The target is a TTHB210-like domain-containing protein from Pontibacter.

Target sequence: MLSLVMLFSGCDDYDDKTSPLANQTIHGKTIHVGEGTAYSWATFDEAGNPAAVGVRFSEQAVNTLPQQDNSEGHGHMIYYEMELPQEIMQQTPFKHIVMDWNPMGHPPALYELPHFDAHFYMISSAERKAIGDEVSDPKLMIEPAPRYLPADYIDVQVNVPQMGKHWVDRHSPELNGEKFTQTMIYGSYDGRVIFFEPMYTVEYLQSKPDDTFDLKQPEEFQQKGLYYPTRYGFYYDADKKEYVIWLDNMQLK

Starting binder sequence: MRRSDLELLERMREIIREAEPETLEDPEALREFLKEKGIDLDEDNVIRVFFAFNEETLARFLRRRR

Predicted structure:
Amino acid sequence: MLSLVMLFSGCDDYDDKTSPLANQTIHGKTIHVGEGTAYSWATFDEAGNPAAVGVRFSEQAVNTLPQQDNSEGHGHMIYYEMELPQEIMQQTPFKHIVMDWNPMGHPPALYELPHFDAHFYMISSAERKAIGDEVSDPKLMIEPAPRYLPADYIDVQVNVPQMGKHWVDRHSPELNGEKFTQTMIYGSYDGRVIFFEPMYTVEYLQSKPDDTFDLKQPEEFQQKGLYYPTRYGFYYDADKKEYVIWLDNMQLK
Amino acid sequence: MRRSDLELLERMREIIREAEPETLEDPEALREFLKEKGIDLDEDNVIRVFFAFNEETLARFLRRRR
């Protein structure tokens, strides 16, 4: 009995389309920071879904930034605004990143050492800059419903124009007797969560970290059908001499 | 701000003058110091007071009472 084995060269993979974003890393525009550089970046997984978003900035930038606030009539705030790649903005809540340099830290006293704040904003730069103080802009004081904030996060009445209302983790190590190295802040405006803000010291960066942490989650997310991170991290890239701060392990909500 | 919050912050300003600097840098140390002064706050309110206890924030808050 003859078995007929048909060899056919049909190409029947025509419906299995790989996303052009699959396994891609896309960089935002490079900016100057001190005598070094910084840029935003985004990665996509093998299916082309958002995987991570972050900042890279050069070790040279950290080594050449001003070591004191300038209070002589020129802004008391040193910050660097970074645009995000369009591809990540289309699938996540994020719209831009602002990295603040605090050469002398800022209050309260346990944060009064050299550190950076990185605001991963979920509003446009124009919307952020329109945020007024608590007197001129009462929306700054409007809290999200509790289901939109992690249970451990509390309002500490730090309400900053052009930034937002700040929420801190009551269990964060620096609030519980340990030295400040890094922490994660939630921000809000008009009842909406509008940023995640890792804060990290120069001393911690100089330890050349390779660390990840859970990003505490709310019960519910306000923007549906978008990818939200569940982790954040810090890494020193010795080959590029760059510090890396990122949010990752993105989940569709 | 509610009147009771203002009165608490004013009392906190008076007490801060007596605290060692190290006490004002640590929420748990601040909690113990306040408890010795008869002010028994829960952990969340200690953290809230801790964020309000810096001199500039407290002074700004007190000026707004008028």

All structures and binding outcomes described here are computed rather than measured.

The first round makes the mutation N54Q in the binder's fourth helix, and the variant is predicted to bind far less strongly than the starting design. N54 rests against target P107, whereas with glutamine the binder can no longer be placed reliably. The mutation keeps the amide and adds one methylene, so the position may have little room for a longer side chain. The starting design remains the current lead.

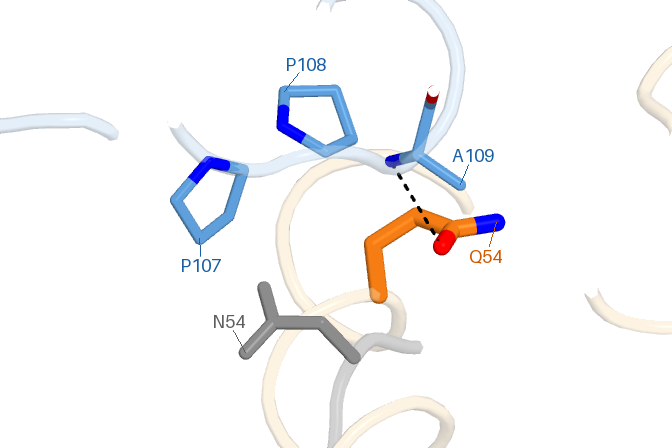
N54Q beside target P107, P108 and A109, with the old side chain in gray, the new one in orange and target residues in blue. Here and below, any dashes link polar atoms that lie close in one sampled model; only those that persist from model to model count as bonds in the text.

The next round pairs I47E with F51V in the same helix, and predicted affinity is severely compromised. Binder I47 lies against target I154 and R170, while F51 sits among target P108, Y111, V156, V168 and L175. The variant has no dependable bound structure. Adding a charge and removing a large ring could each disrupt this mostly nonpolar patch, and their effects cannot be separated. Neither is kept.

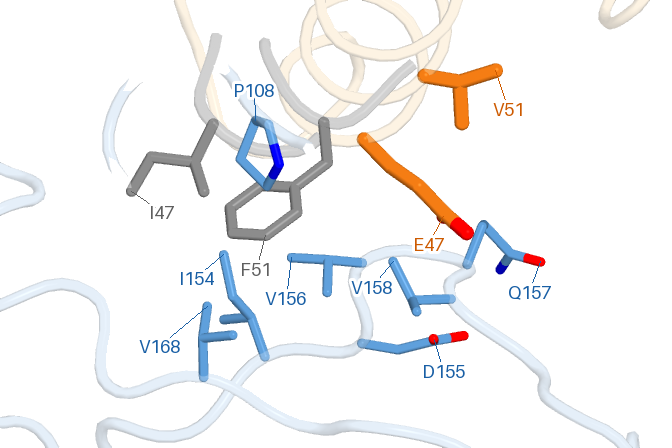
I47E and F51V, laid onto the earlier design's pose, with target residues including P108, I154, V156 and V168.

Should F51Y be made alone, recognition of the target is expected to deteriorate. Tyrosine still meets target P108, Y111, V156 and V168, but trades L175 for V158 and hydrogen bonds to Y111 as the binder shifts. The new bond may not repay the cost of fitting a hydroxyl into such greasy surroundings. F51 stays.

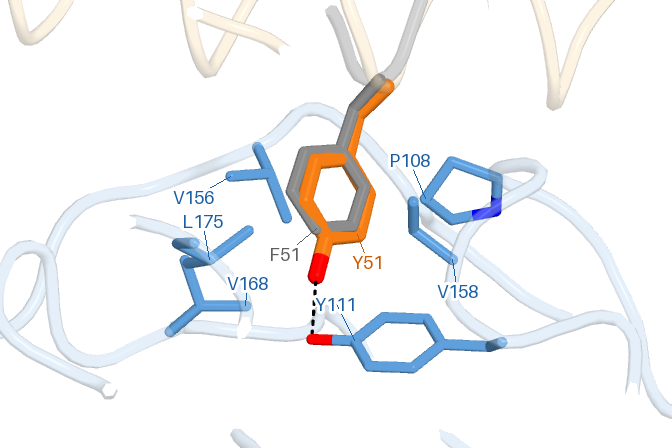
F51Y among target P108, Y111, V156, V158, V168 and L175.

Benchmarked against the current lead, the binder loop variant D26T ranks higher for predicted binding. D26 only grazes target G177, and threonine has no lasting contact with the target. The binder does settle differently, so removing the charge or adding a branched side chain may act indirectly, but the contacts do not explain the gain. D26T is carried forward.

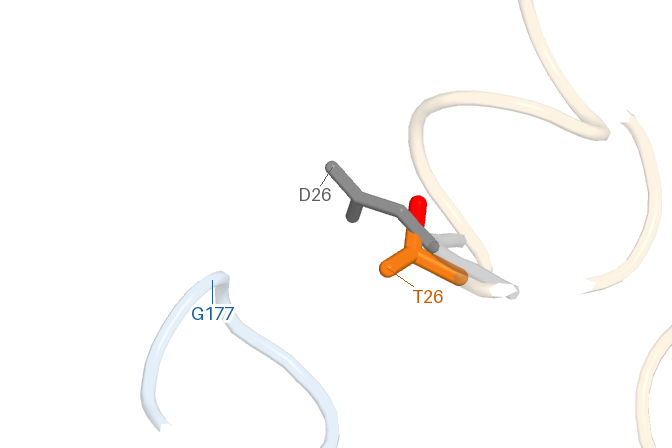
D26T shown with target G177.

With R48K, in the fourth helix, modelled binding holds roughly steady. Arginine hydrogen bonds to the backbone of target D155, which the shorter lysine merely brushes. Elsewhere, binder R2 gains a salt bridge with target E143 and binder N54 a hydrogen bond to the backbone of target A109, perhaps offsetting the loss. The current lead keeps R48.

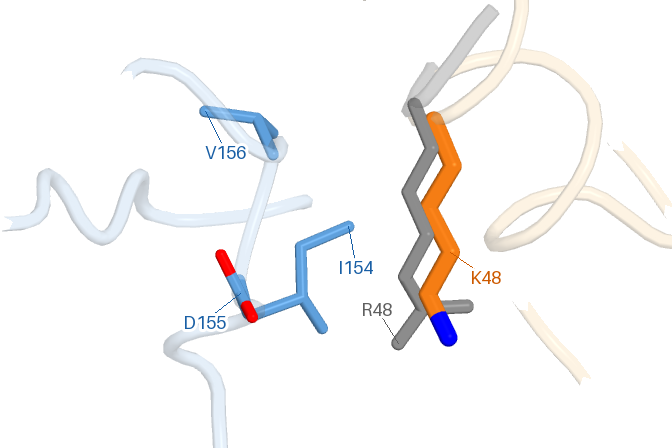
R48K beside target I154, D155 and V156.

The variant combining S4V, in a loop, with A52I, in the fourth helix, is predicted to bind more strongly. Position 4 makes no consistent contact as either serine or valine. A52 makes none either, but the larger isoleucine reaches target Q157. The binder also shifts, and its R3 forms salt bridges with target E143 and D155 while approaching the like-charged K165. The added packing and charge pairing are plausible sources of the gain, though neither mutation can be credited alone. Both join D26T in the current lead.

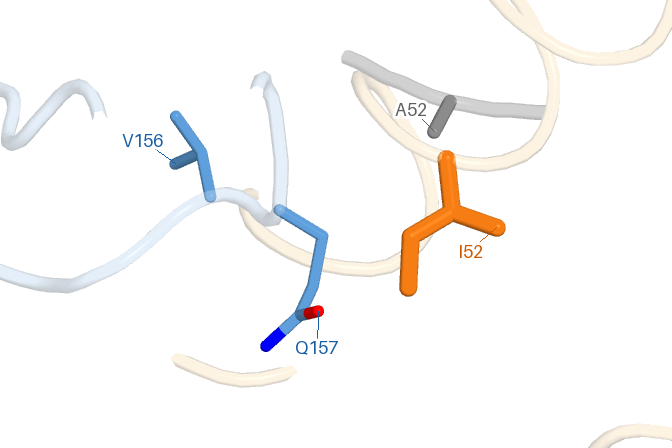
A52I beside target V156 and Q157.

For N45E with N54A, both in the fourth helix, predicted affinity is essentially unaltered. Position 45 does not engage the target before or after. In the current lead, N54 touches target P108 and hydrogen bonds to the backbone of A109; alanine gives up that bond but fits against P107 and P108. Binder R48 also picks up target Q157, and binder R3 is no longer close to target K165. Set beside N54Q, this suggests that compactness matters more than the amide at position 54. Neither mutation is adopted.

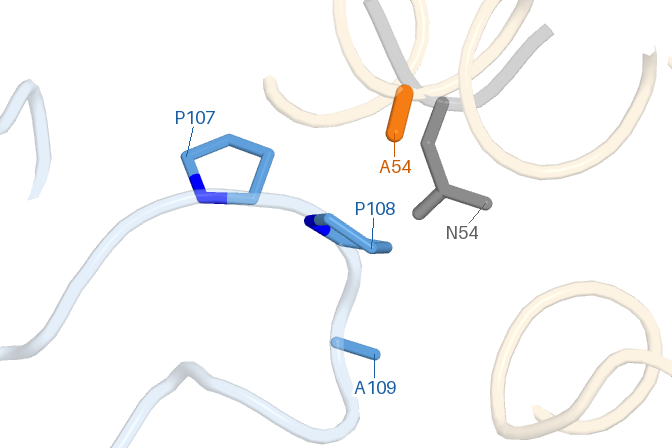
N54A beside target P107, P108 and A109.

Should E25D be made in the binder's second helix, recognition is predicted to continue much as before. Glutamate and aspartate both just skim target A109 and L110, so shortening this peripheral side chain while keeping its charge seems to disturb little. E25 is retained.

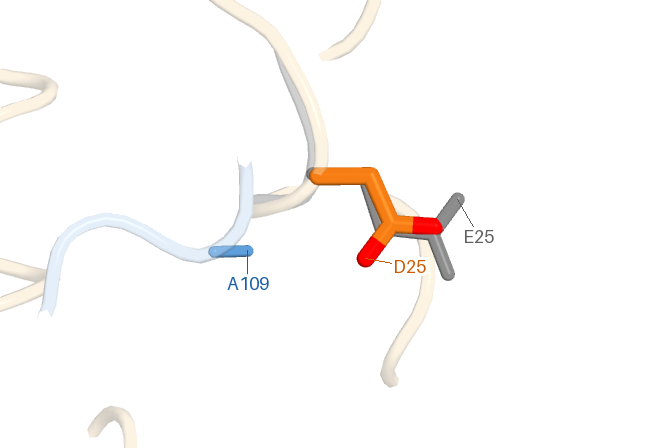
E25D shown with target A109.

Set against the current lead, the loop variant R3N ranks about equally for computed binding. Asparagine loses the salt bridges to target E143 and D155 and finds no replacement partner, but it also removes a positive charge from beside target K165. These effects may cancel, or the bridges may be worth little, as is common for charge pairs exposed to water. R3 stays.

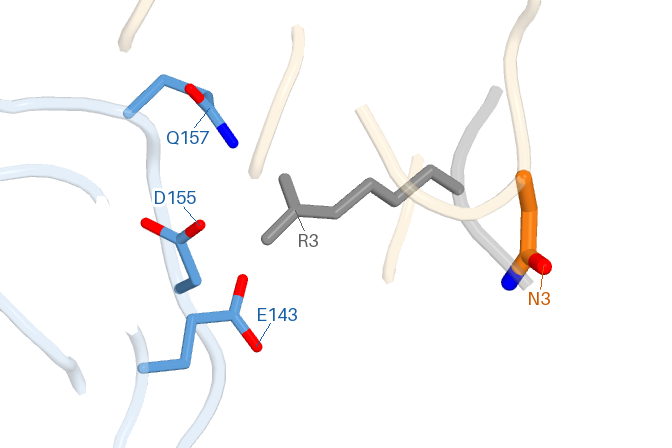
R3N shown with target E143, D155 and Q157.

With I52T and L58H, both in the fourth helix, predicted binding improves. Threonine replaces isoleucine's packing against target Q157 with a hydrogen bond, and histidine lies against target P107 as leucine does. Binder R3 leaves the vicinity of target K165, and binder D44 stops packing against target R170 but keeps their salt bridge. A hydroxyl suits a glutamine amide, and flat rings often sit well on proline, so this round alone cannot say which mutation helps. Both enter the current lead.

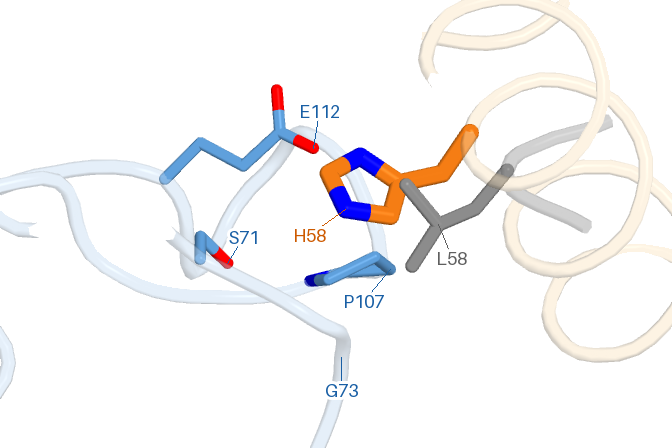
L58H shown with target S71, G73, P107 and E112.

The T52I variant, which restores isoleucine while keeping H58, is expected to bind about as strongly as the current lead. The hydrogen bond to target Q157 reverts to a packing contact, and the two appear interchangeable. This points to L58H as the likelier source of the preceding gain, perhaps through a better fit of its ring against target P107. The current lead keeps T52.

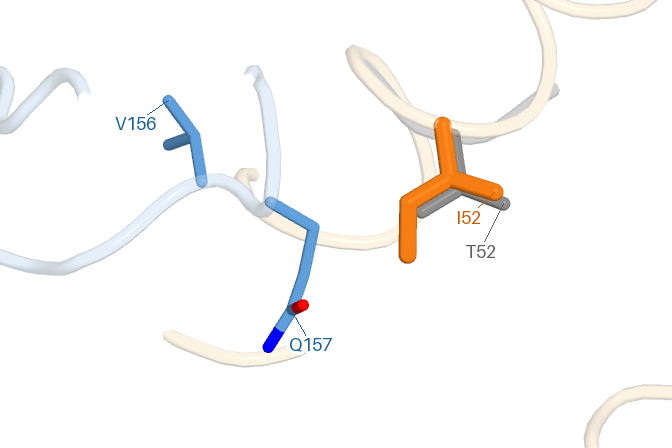
T52I beside target V156 and Q157.

For D44W with I47S, in the fourth helix, computed affinity is heavily compromised. Binder D44 rests on target I154 and pairs with the charge of R170, and binder I47 contacts both. The variant cannot be positioned with any certainty. Tryptophan replaces the acid with a bulky ring and serine removes most of the nonpolar surface at 47, so either could be responsible. Both variants with a polar residue at 47 fare very badly, but each carries a second mutation. D44 and I47 stay.

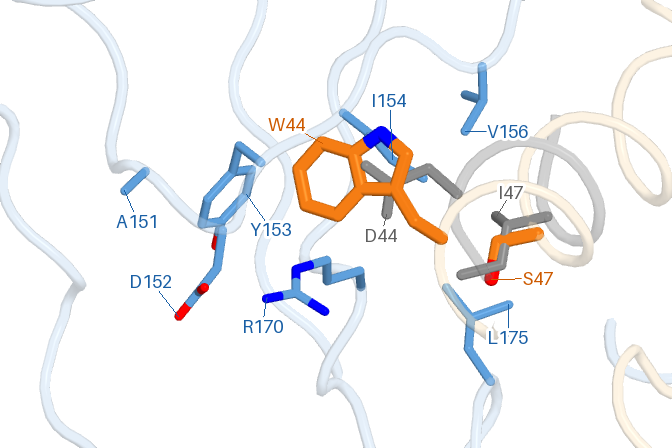
D44W and I47S with target residues including Y153, I154, V156, R170 and L175.

Should R3P be made, recognition of the target is expected to stay about the same. The loop arginine's salt bridge with target E143 disappears and proline makes no stable contact, while binder E55 comes to rest against target V158. Together with R3N, this suggests that the charge pairing at position 3 is dispensable. The current lead is unchanged.

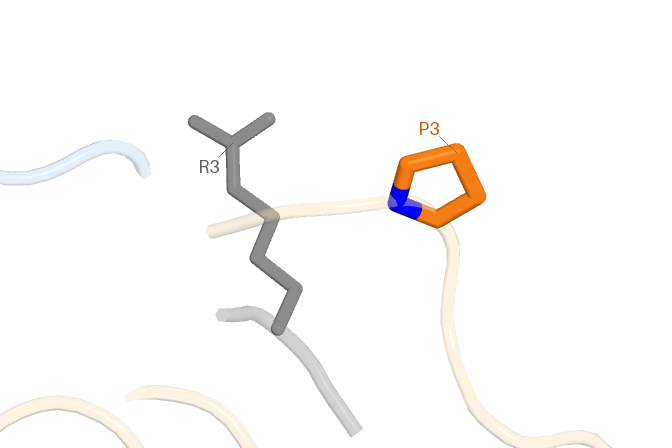
R3P, with the old binder laid onto the new pose and no target residue near enough to be drawn.

Compared with the current lead, the variant carrying E28V and R48K ranks lower for predicted binding. In the third helix, E28 has no regular target partner, whereas valine lightly touches target N176 and G177. Lysine at 48 again loses the hydrogen bond to the backbone of target D155. Because R48K alone is tolerated in an earlier lead, suspicion falls on E28V. However, the contacts gained in that round do not appear as gains here, so the lost bond may now cost more. Neither mutation is kept.

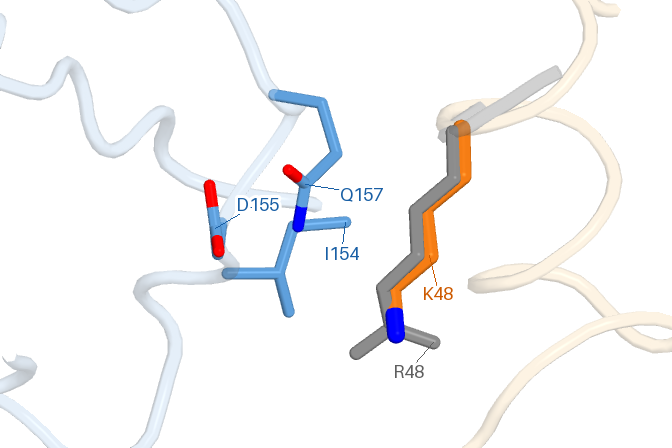
R48K beside target I154, D155 and Q157.

With E25D and R60E, modelled binding stays about level. Binder position 25 again makes only glancing contact with target A109 and L110 as either acid. Position 60, in the fourth helix, has no persistent contact as arginine or glutamate, which may be why reversing its charge is tolerated. Neither mutation is carried forward.

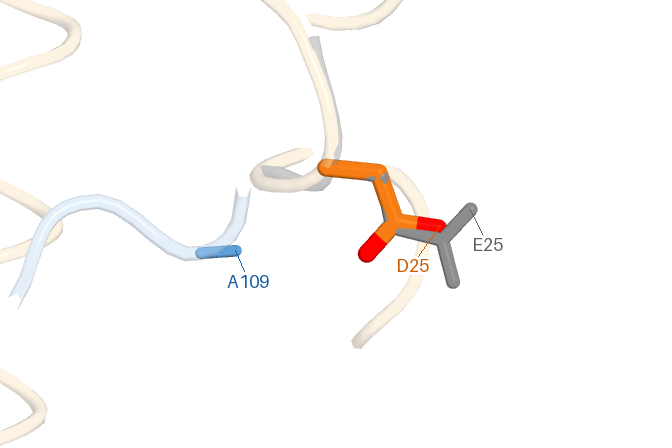
E25D beside target A109.

The best design overall is the lead from the I52T and L58H round. It differs from the start by S4V, D26T, A52T and L58H, ranks far higher for predicted binding, and has a confidently modelled interface.

Final binder sequence: MRRVDLELLERMREIIREAEPETLETPEALREFLKEKGIDLDEDNVIRVFFTFNEETHARFLRRRR

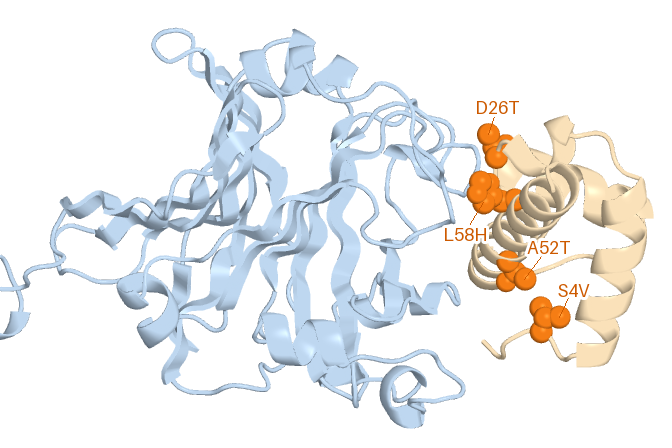
The whole final complex, with the target in pale blue, the binder in pale orange and the side chains that differ from the start as orange spheres.

The predictions favor a binder whose fourth helix presents a nonpolar center flanked by polar contacts. At that center, phenylalanine at 51 meets target P108, Y111, V156, V168 and L175, and isoleucine at 47 covers target I154 and R170. Binder F50, against target P108 and L110, and binder P27, against target L175, extend the patch, though neither is varied. On one flank, an acid at 44 pairs with target R170, and arginine is the safer choice at 48 for reaching the backbone of target D155. On the other, target P107 and P108 appear to suit a compact asparagine or alanine at 54, with histidine at 58 resting on P107. Either threonine or isoleucine at 52 serves target Q157, and threonine is preferred to aspartate at loop position 26 for reasons the contacts leave open.

Binder positions 3, 25, 45 and 60 tolerate the substitutions tried, with no evident benefit. The predictions argue against glutamine at 54 and tyrosine at 51, and against the pairs I47E with F51V, D44W with I47S, and E28V with R48K. They favor preserving the fit of the nonpolar center over adding a hydrogen bond within it.